Substitutions in a minibinder directed at a Tox-REase-7 domain-containing protein

The target was a Tox-REase-7 domain-containing protein from Kineococcus aurantiacus, possibly a single domain of it.

Target sequence: MTIGNQKRVLDGLTEFAVSEVKNVKHQDLTAQLLDNIKYAKDTGRRFDLYLRRGATVSGTLQKAISSGEVNLKWIPFT

Starting binder sequence: MEEFIREAISEIRSASPADARAIYDRHRDEYYRISASLSSPEEREAFFELFAQVIYIYQVKTGEPAEESND

Here is the predicted structure of the unmutated complex.
Amino acid sequence: MTIGNQKRVLDGLTEFAVSEVKNVKHQDLTAQLLDNIKYAKDTGRRFDLYLRRGATVSGTLQKAISSGEVNLKWIPFT
Amino acid sequence: MEEFIREAISEIRSASPADARAIYDRHRDEYYRISASLSSPEEREAFFELFAQVIYIYQVKTGEPAEESND
């Protein structure tokens, strides 16, 4: 199920947040993530990005996290 | 809710990679139904945080998504 087209399938959509879950060792600020940020802003939601523990982020993604455009979350596993 | 999450994870882990998509899709549909039945936005948000575990396990099982570079 999607908001928009099939290529931009959202992992989560609640009243408060657009969410994506990424199983990667390193995450850059990709076109997909930029689209998610825009959708979140346009709809008054935050954008939550769930990464596996130990993942690293690019400098550009870190700036988006620091600015509040991306809310970094860690997968809630022990 | 937590029992649902544990069952979903167990089923995906037990399945072959070829079967994991159908299992995940069924649990995704159930997630939507349960989420819609919750009484508050806060509960729906908390439920997604739990379901994020299921999404992660599915990605591990199928190898998705791949690491991405800055475009």

All structures and binding outcomes were computed, not measured.

1. The binder bearing Glu45Arg and Glu67Gln was predicted to bind far worse than the starting design and could not be placed reliably. Binder Glu45 had formed a salt bridge with target Arg46, whereas Glu67 only grazed the target. An arginine facing Arg46 was probably repelled, although neither substitution was tested alone.

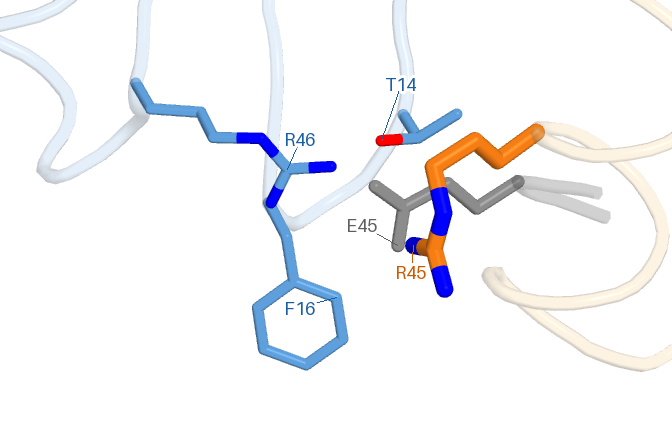
Glu45Arg (old side chain gray, new orange) is shown with target Thr14, Phe16 and Arg46 (blue). Dashes in these pictures mark polar contacts in a single prediction; the discussion ignores those that don't recur across predictions.

2. Ile55Lys greatly underperformed the starting design in the predictions. The isoleucine had rested against target Asp11 and Val21, and lysine left no dependable binding mode. Despite the nearby aspartate, the site appeared to need nonpolar packing.

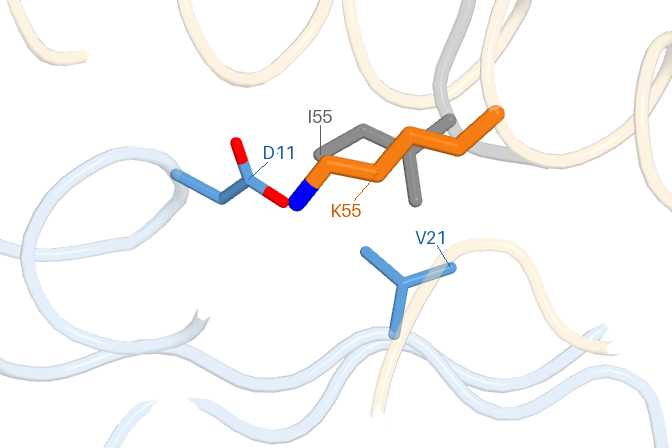
Ile55Lys is shown with target Asp11 and Val21.

3. For Glu45Asp, the verdict was a predicted loss. The shorter acid kept the salt bridge to target Arg46 but left target Phe16, and the binder shifted, drawing its Gln59 off target Val21. Reduced packing may have been the cost.

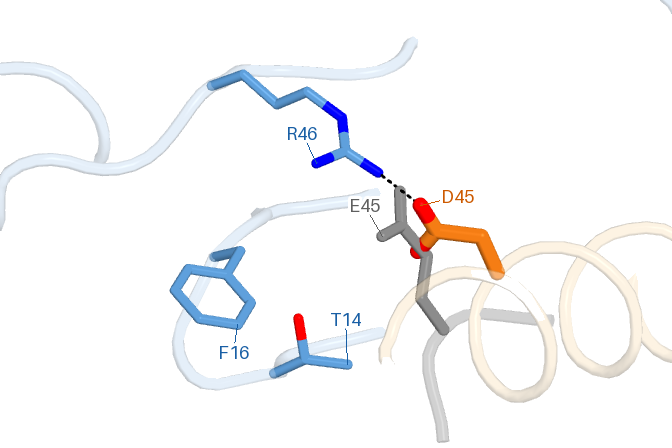
Glu45Asp is shown with target Thr14, Phe16 and Arg46.

4. With Tyr56Arg and Asp71Asn, the binder was expected to hold less well than the starting design. Binder Tyr56 had lain against target Asn23, Arg52, Ile75 and Phe77; arginine kept only Asn23 and Ile75, perhaps being ill suited beside Arg52. Binder residue 71 also largely withdrew from target Thr30 and Ala31, so either substitution could have contributed.

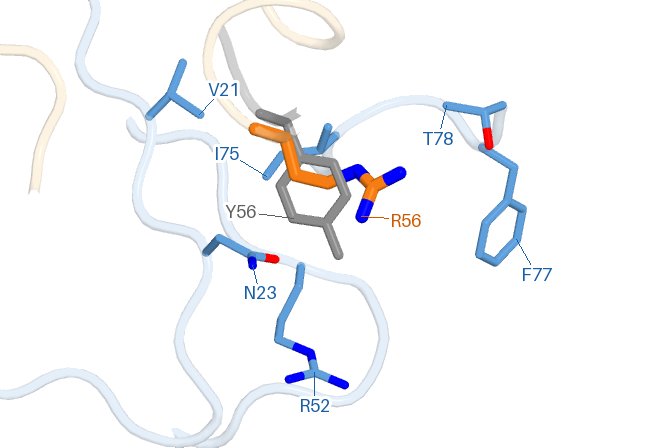
Tyr56Arg is shown with target residues including Asn23, Arg52, Ile75 and Phe77.

5. The binder bearing Ala52Pro and Glu67Trp fell far below the starting design when modelled, with no reliable placement. Binder Ala52, in helix 3, had touched target Tyr50. Proline probably disrupted that helix, although the bulky tryptophan in the loop could not be excluded as a cause.

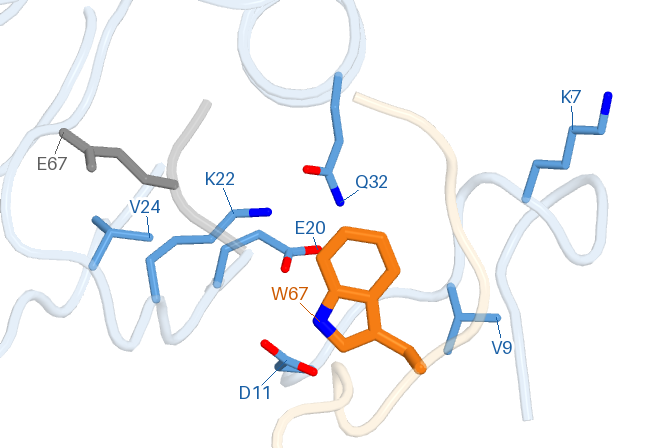
Glu67Trp, overlaid on the earlier design's pose, is shown with target residues including Val9, Asp11 and Val24.

6. For Glu45Asp with Asp71Gln, the verdict was a predicted gain, and both were carried forward. The binder shifted, and its Asp45 hydrogen-bonded to target Thr14 while retaining Phe16 and Arg46. Binder Glu67 reached target Val9, but Gln71 only brushed target Gln32. Because Glu45Asp alone had lost in round 3, the gain depended on Asp71Gln, possibly through the repositioning.

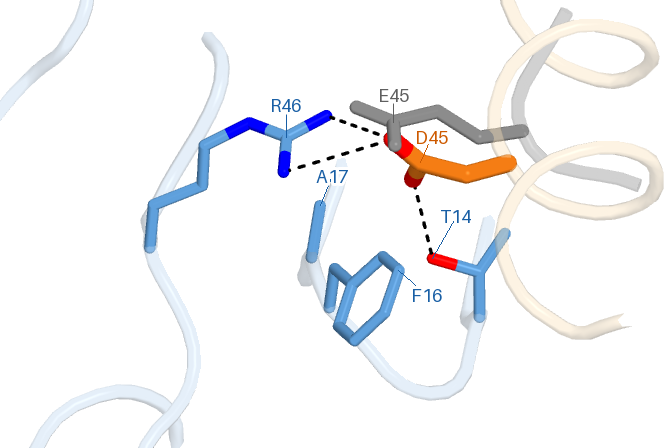
Glu45Asp is shown with target Thr14, Phe16, Ala17 and Arg46.

7. The Gln59Leu binder was predicted to bind about as well as the best design so far and was not retained. Leucine gave up hydrogen bonds to the backbone of target Val21 and Asn23 and lay against Val21 and Lys22. Nonpolar contact may have offset the lost bonds.

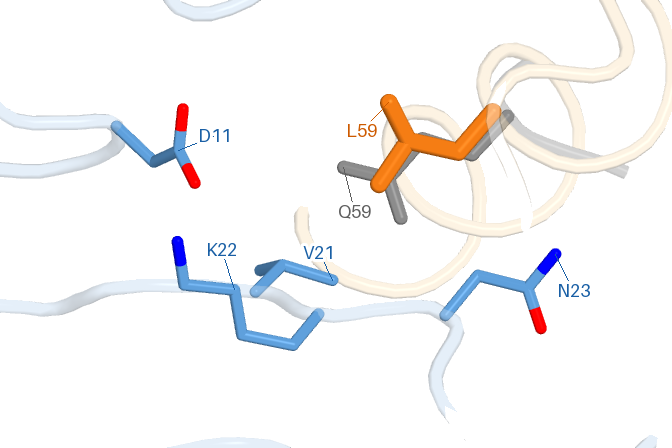
Gln59Leu is shown with target Asp11, Val21, Lys22 and Asn23.

8. Phe48Met with Glu67Asp was computed to underperform the best design so far by a wide margin. The phenylalanine had covered target Asp11, Gly12, Ser19 and Tyr50, but methionine reached only the last two. Binder residue 67 left target Val9 and Asp11, and binder Asp45 lost its bond to target Thr14. Removal of the flat ring was a plausible cause, though not isolated.

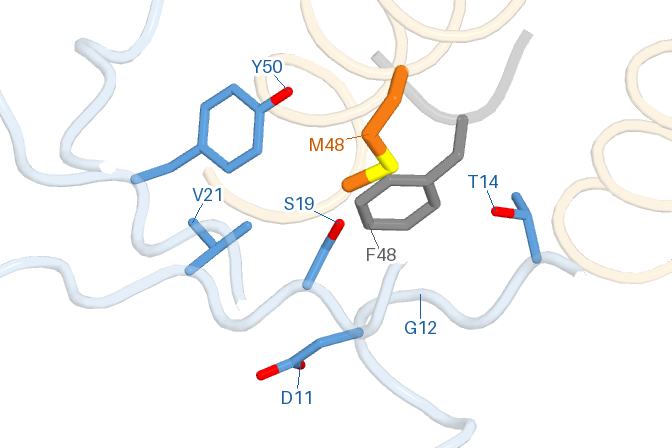
Phe48Met is shown with target residues including Asp11, Gly12, Ser19 and Tyr50.

9. Glu42Arg and Gln53Thr together gave a predicted gain, and both were kept. Binder residue 42 nearly lost contact with target Phe16, while residue 53 moved from target Pro76 to Phe77. The compact threonine may have fitted better beside that ring, but the two effects were not separated.

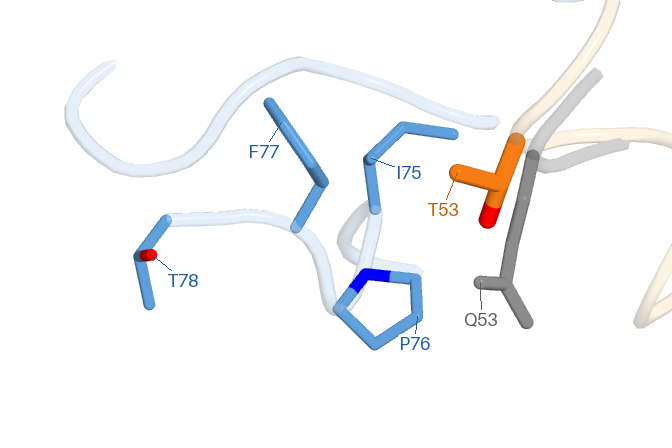
Gln53Thr is shown with target Ile75, Pro76, Phe77 and Thr78.

10. With Phe48His, predicted binding was far weaker than for the best design so far. Histidine hydrogen-bonded to target Ser19 and touched Gly12 and Thr14, but abandoned Asp11 and Tyr50. A polar bond apparently could not replace the packing of a larger, hydrophobic ring.

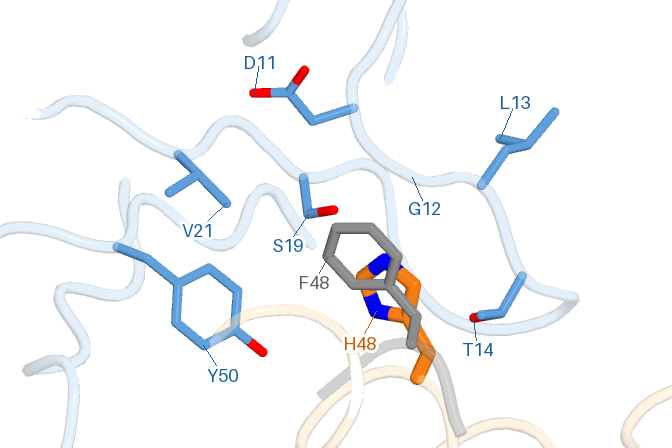
Phe48His is shown with target residues including Gly12, Thr14, Ser19 and Tyr50.

11. The binder bearing Glu7Ser and Phe48His trailed far behind the best design so far in the predictions. Binder residue 7 made no lasting target contact in either form, and histidine again traded target Asp11 and Tyr50 for a bond to Ser19. Phe48His alone could account for the loss.

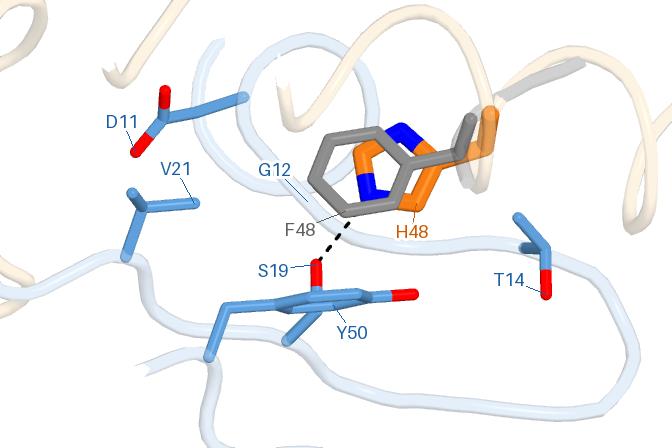
Phe48His is shown with target residues including Asp11, Ser19 and Tyr50.

12. For Arg13Leu, the verdict was a large predicted loss. Binder Arg13 had extended from helix 1 to target Phe77, whereas leucine made no persistent contact, probably for lack of reach. Binder Tyr56 also exchanged target Arg52 for Thr78.

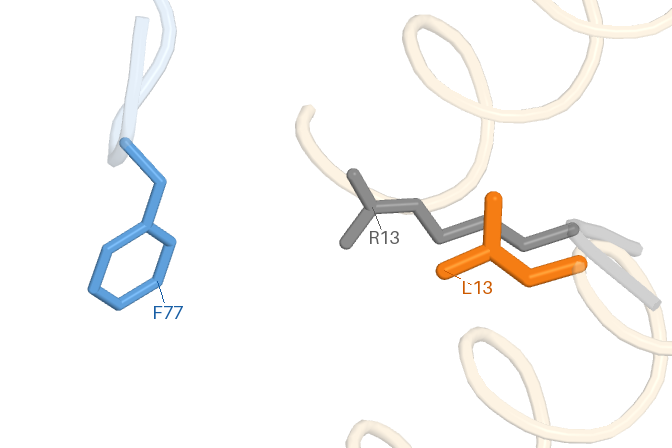
Arg13Leu is shown with target Phe77.

13. The binder bearing Asp29Ala and Phe48His was expected to bind much less well than the best design so far. Neither residue at binder position 29 steadily engaged the target. Histidine both touched and hydrogen-bonded to target Ser19, yet still missed Asp11 and Tyr50, again the likely cause.

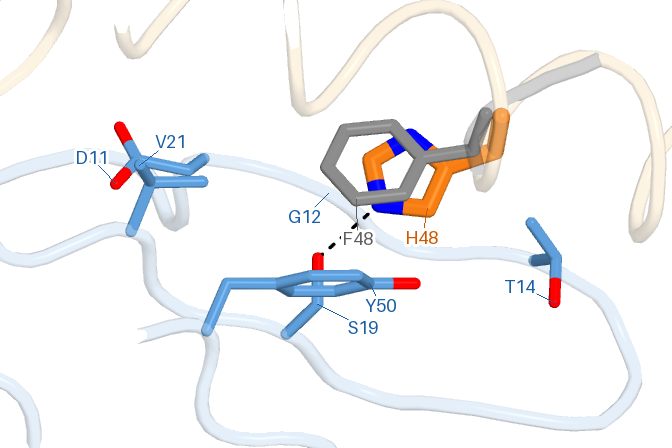
Phe48His is shown with target residues including Asp11, Gly12, Ser19 and Tyr50.

14. Arg13Met with Pro41Trp greatly underperformed the best design so far when modelled. Like leucine, methionine lost target Phe77. Tryptophan kept proline's contact with target Phe16 but not Glu15, and binder Asp45 lost its bond to target Thr14 and its packing against Phe16. Either substitution could have done harm.

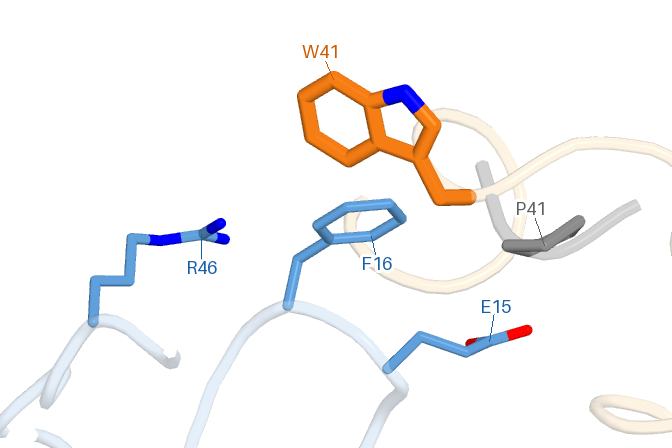
Pro41Trp is shown with target Glu15, Phe16 and Arg46.

15. Ile55Leu gave a predicted loss. Leucine touched the same target residues, Asp11 and Val21, so the contacts did not explain the result. The branching of isoleucine may simply have fitted better.

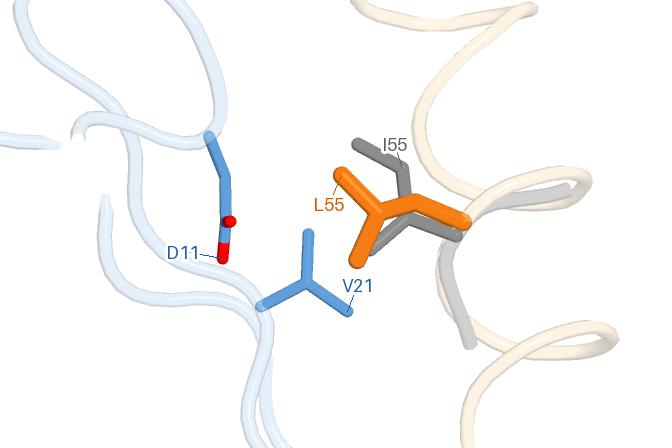
Ile55Leu is shown with target Asp11 and Val21.

16. With Tyr32Phe and Ile55Ala, the binder was predicted to bind far worse than the best design so far, and its placement became uncertain. Binder Tyr32 had made no stable target contact, so removing the bulk of Ile55 from target Asp11 and Val21 was the likelier cause, though not tested alone.

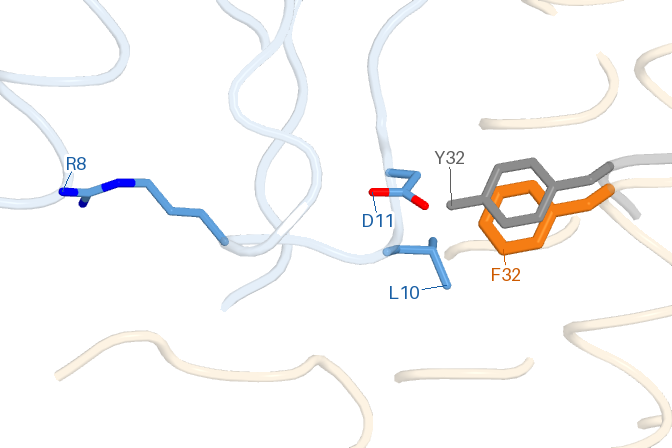
Tyr32Phe is shown with target Arg8, Leu10 and Asp11.

17. Thr53Ser outperformed the best design so far in the predictions and was kept. Serine stayed against target Phe77, while binder Gln59 lost its packing with target Val21 and its bond to the backbone of target Asn23. These contacts did not explain the gain, although a smaller residue may have sat more easily beside the ring.

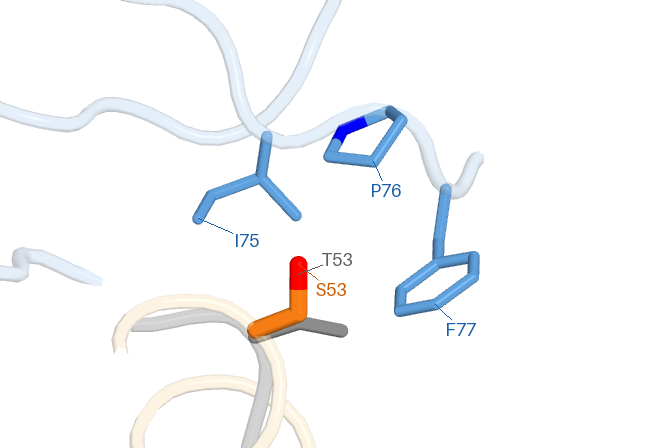
Thr53Ser is shown with target Ile75, Pro76 and Phe77.

The best design overall came from round 17 and differed from the start by Glu42Arg, Glu45Asp, Gln53Ser and Asp71Gln. It was predicted to bind far better than the starting design, with a confidently modelled interface.

Final binder sequence: MEEFIREAISEIRSASPADARAIYDRHRDEYYRISASLSSPRERDAFFELFASVIYIYQVKTGEPAEESNQ

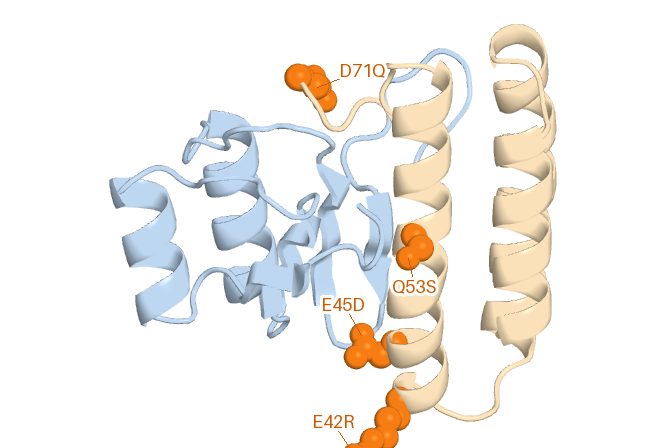
The final complex is shown with the target pale blue, the binder pale orange and side chains differing from the start as orange spheres.

Overall, the predictions favored an interface carried by binder helix 3, with hydrophobic side chains of specific shape. Phenylalanine at 48 covered target Asp11, Gly12, Ser19 and Tyr50, isoleucine at 55 met target Asp11 and Val21, and tyrosine at 56 spanned target Asn23, Arg52, Ile75 and Phe77. Around target Phe77, they favored a small residue at binder position 53, alongside Ile9 and Ile57, and retention of Arg13.

Among polar positions, they favored an acid at 45 facing target Arg46, with aspartate improving on glutamate only when paired with binder Gln71, which finally hydrogen-bonded to target Lys7. Binder Arg44 and Glu49 formed salt bridges with target Glu15 and Lys73, respectively, while position 59 tolerated leucine. The predictions disfavored histidine at binder position 48, lysine or even leucine at 55, and leucine at 13. On the weaker evidence of paired substitutions, they also argued against arginine at 45 or 56, methionine at 13 or 48, tryptophan at 41, proline at 52 and alanine at 55.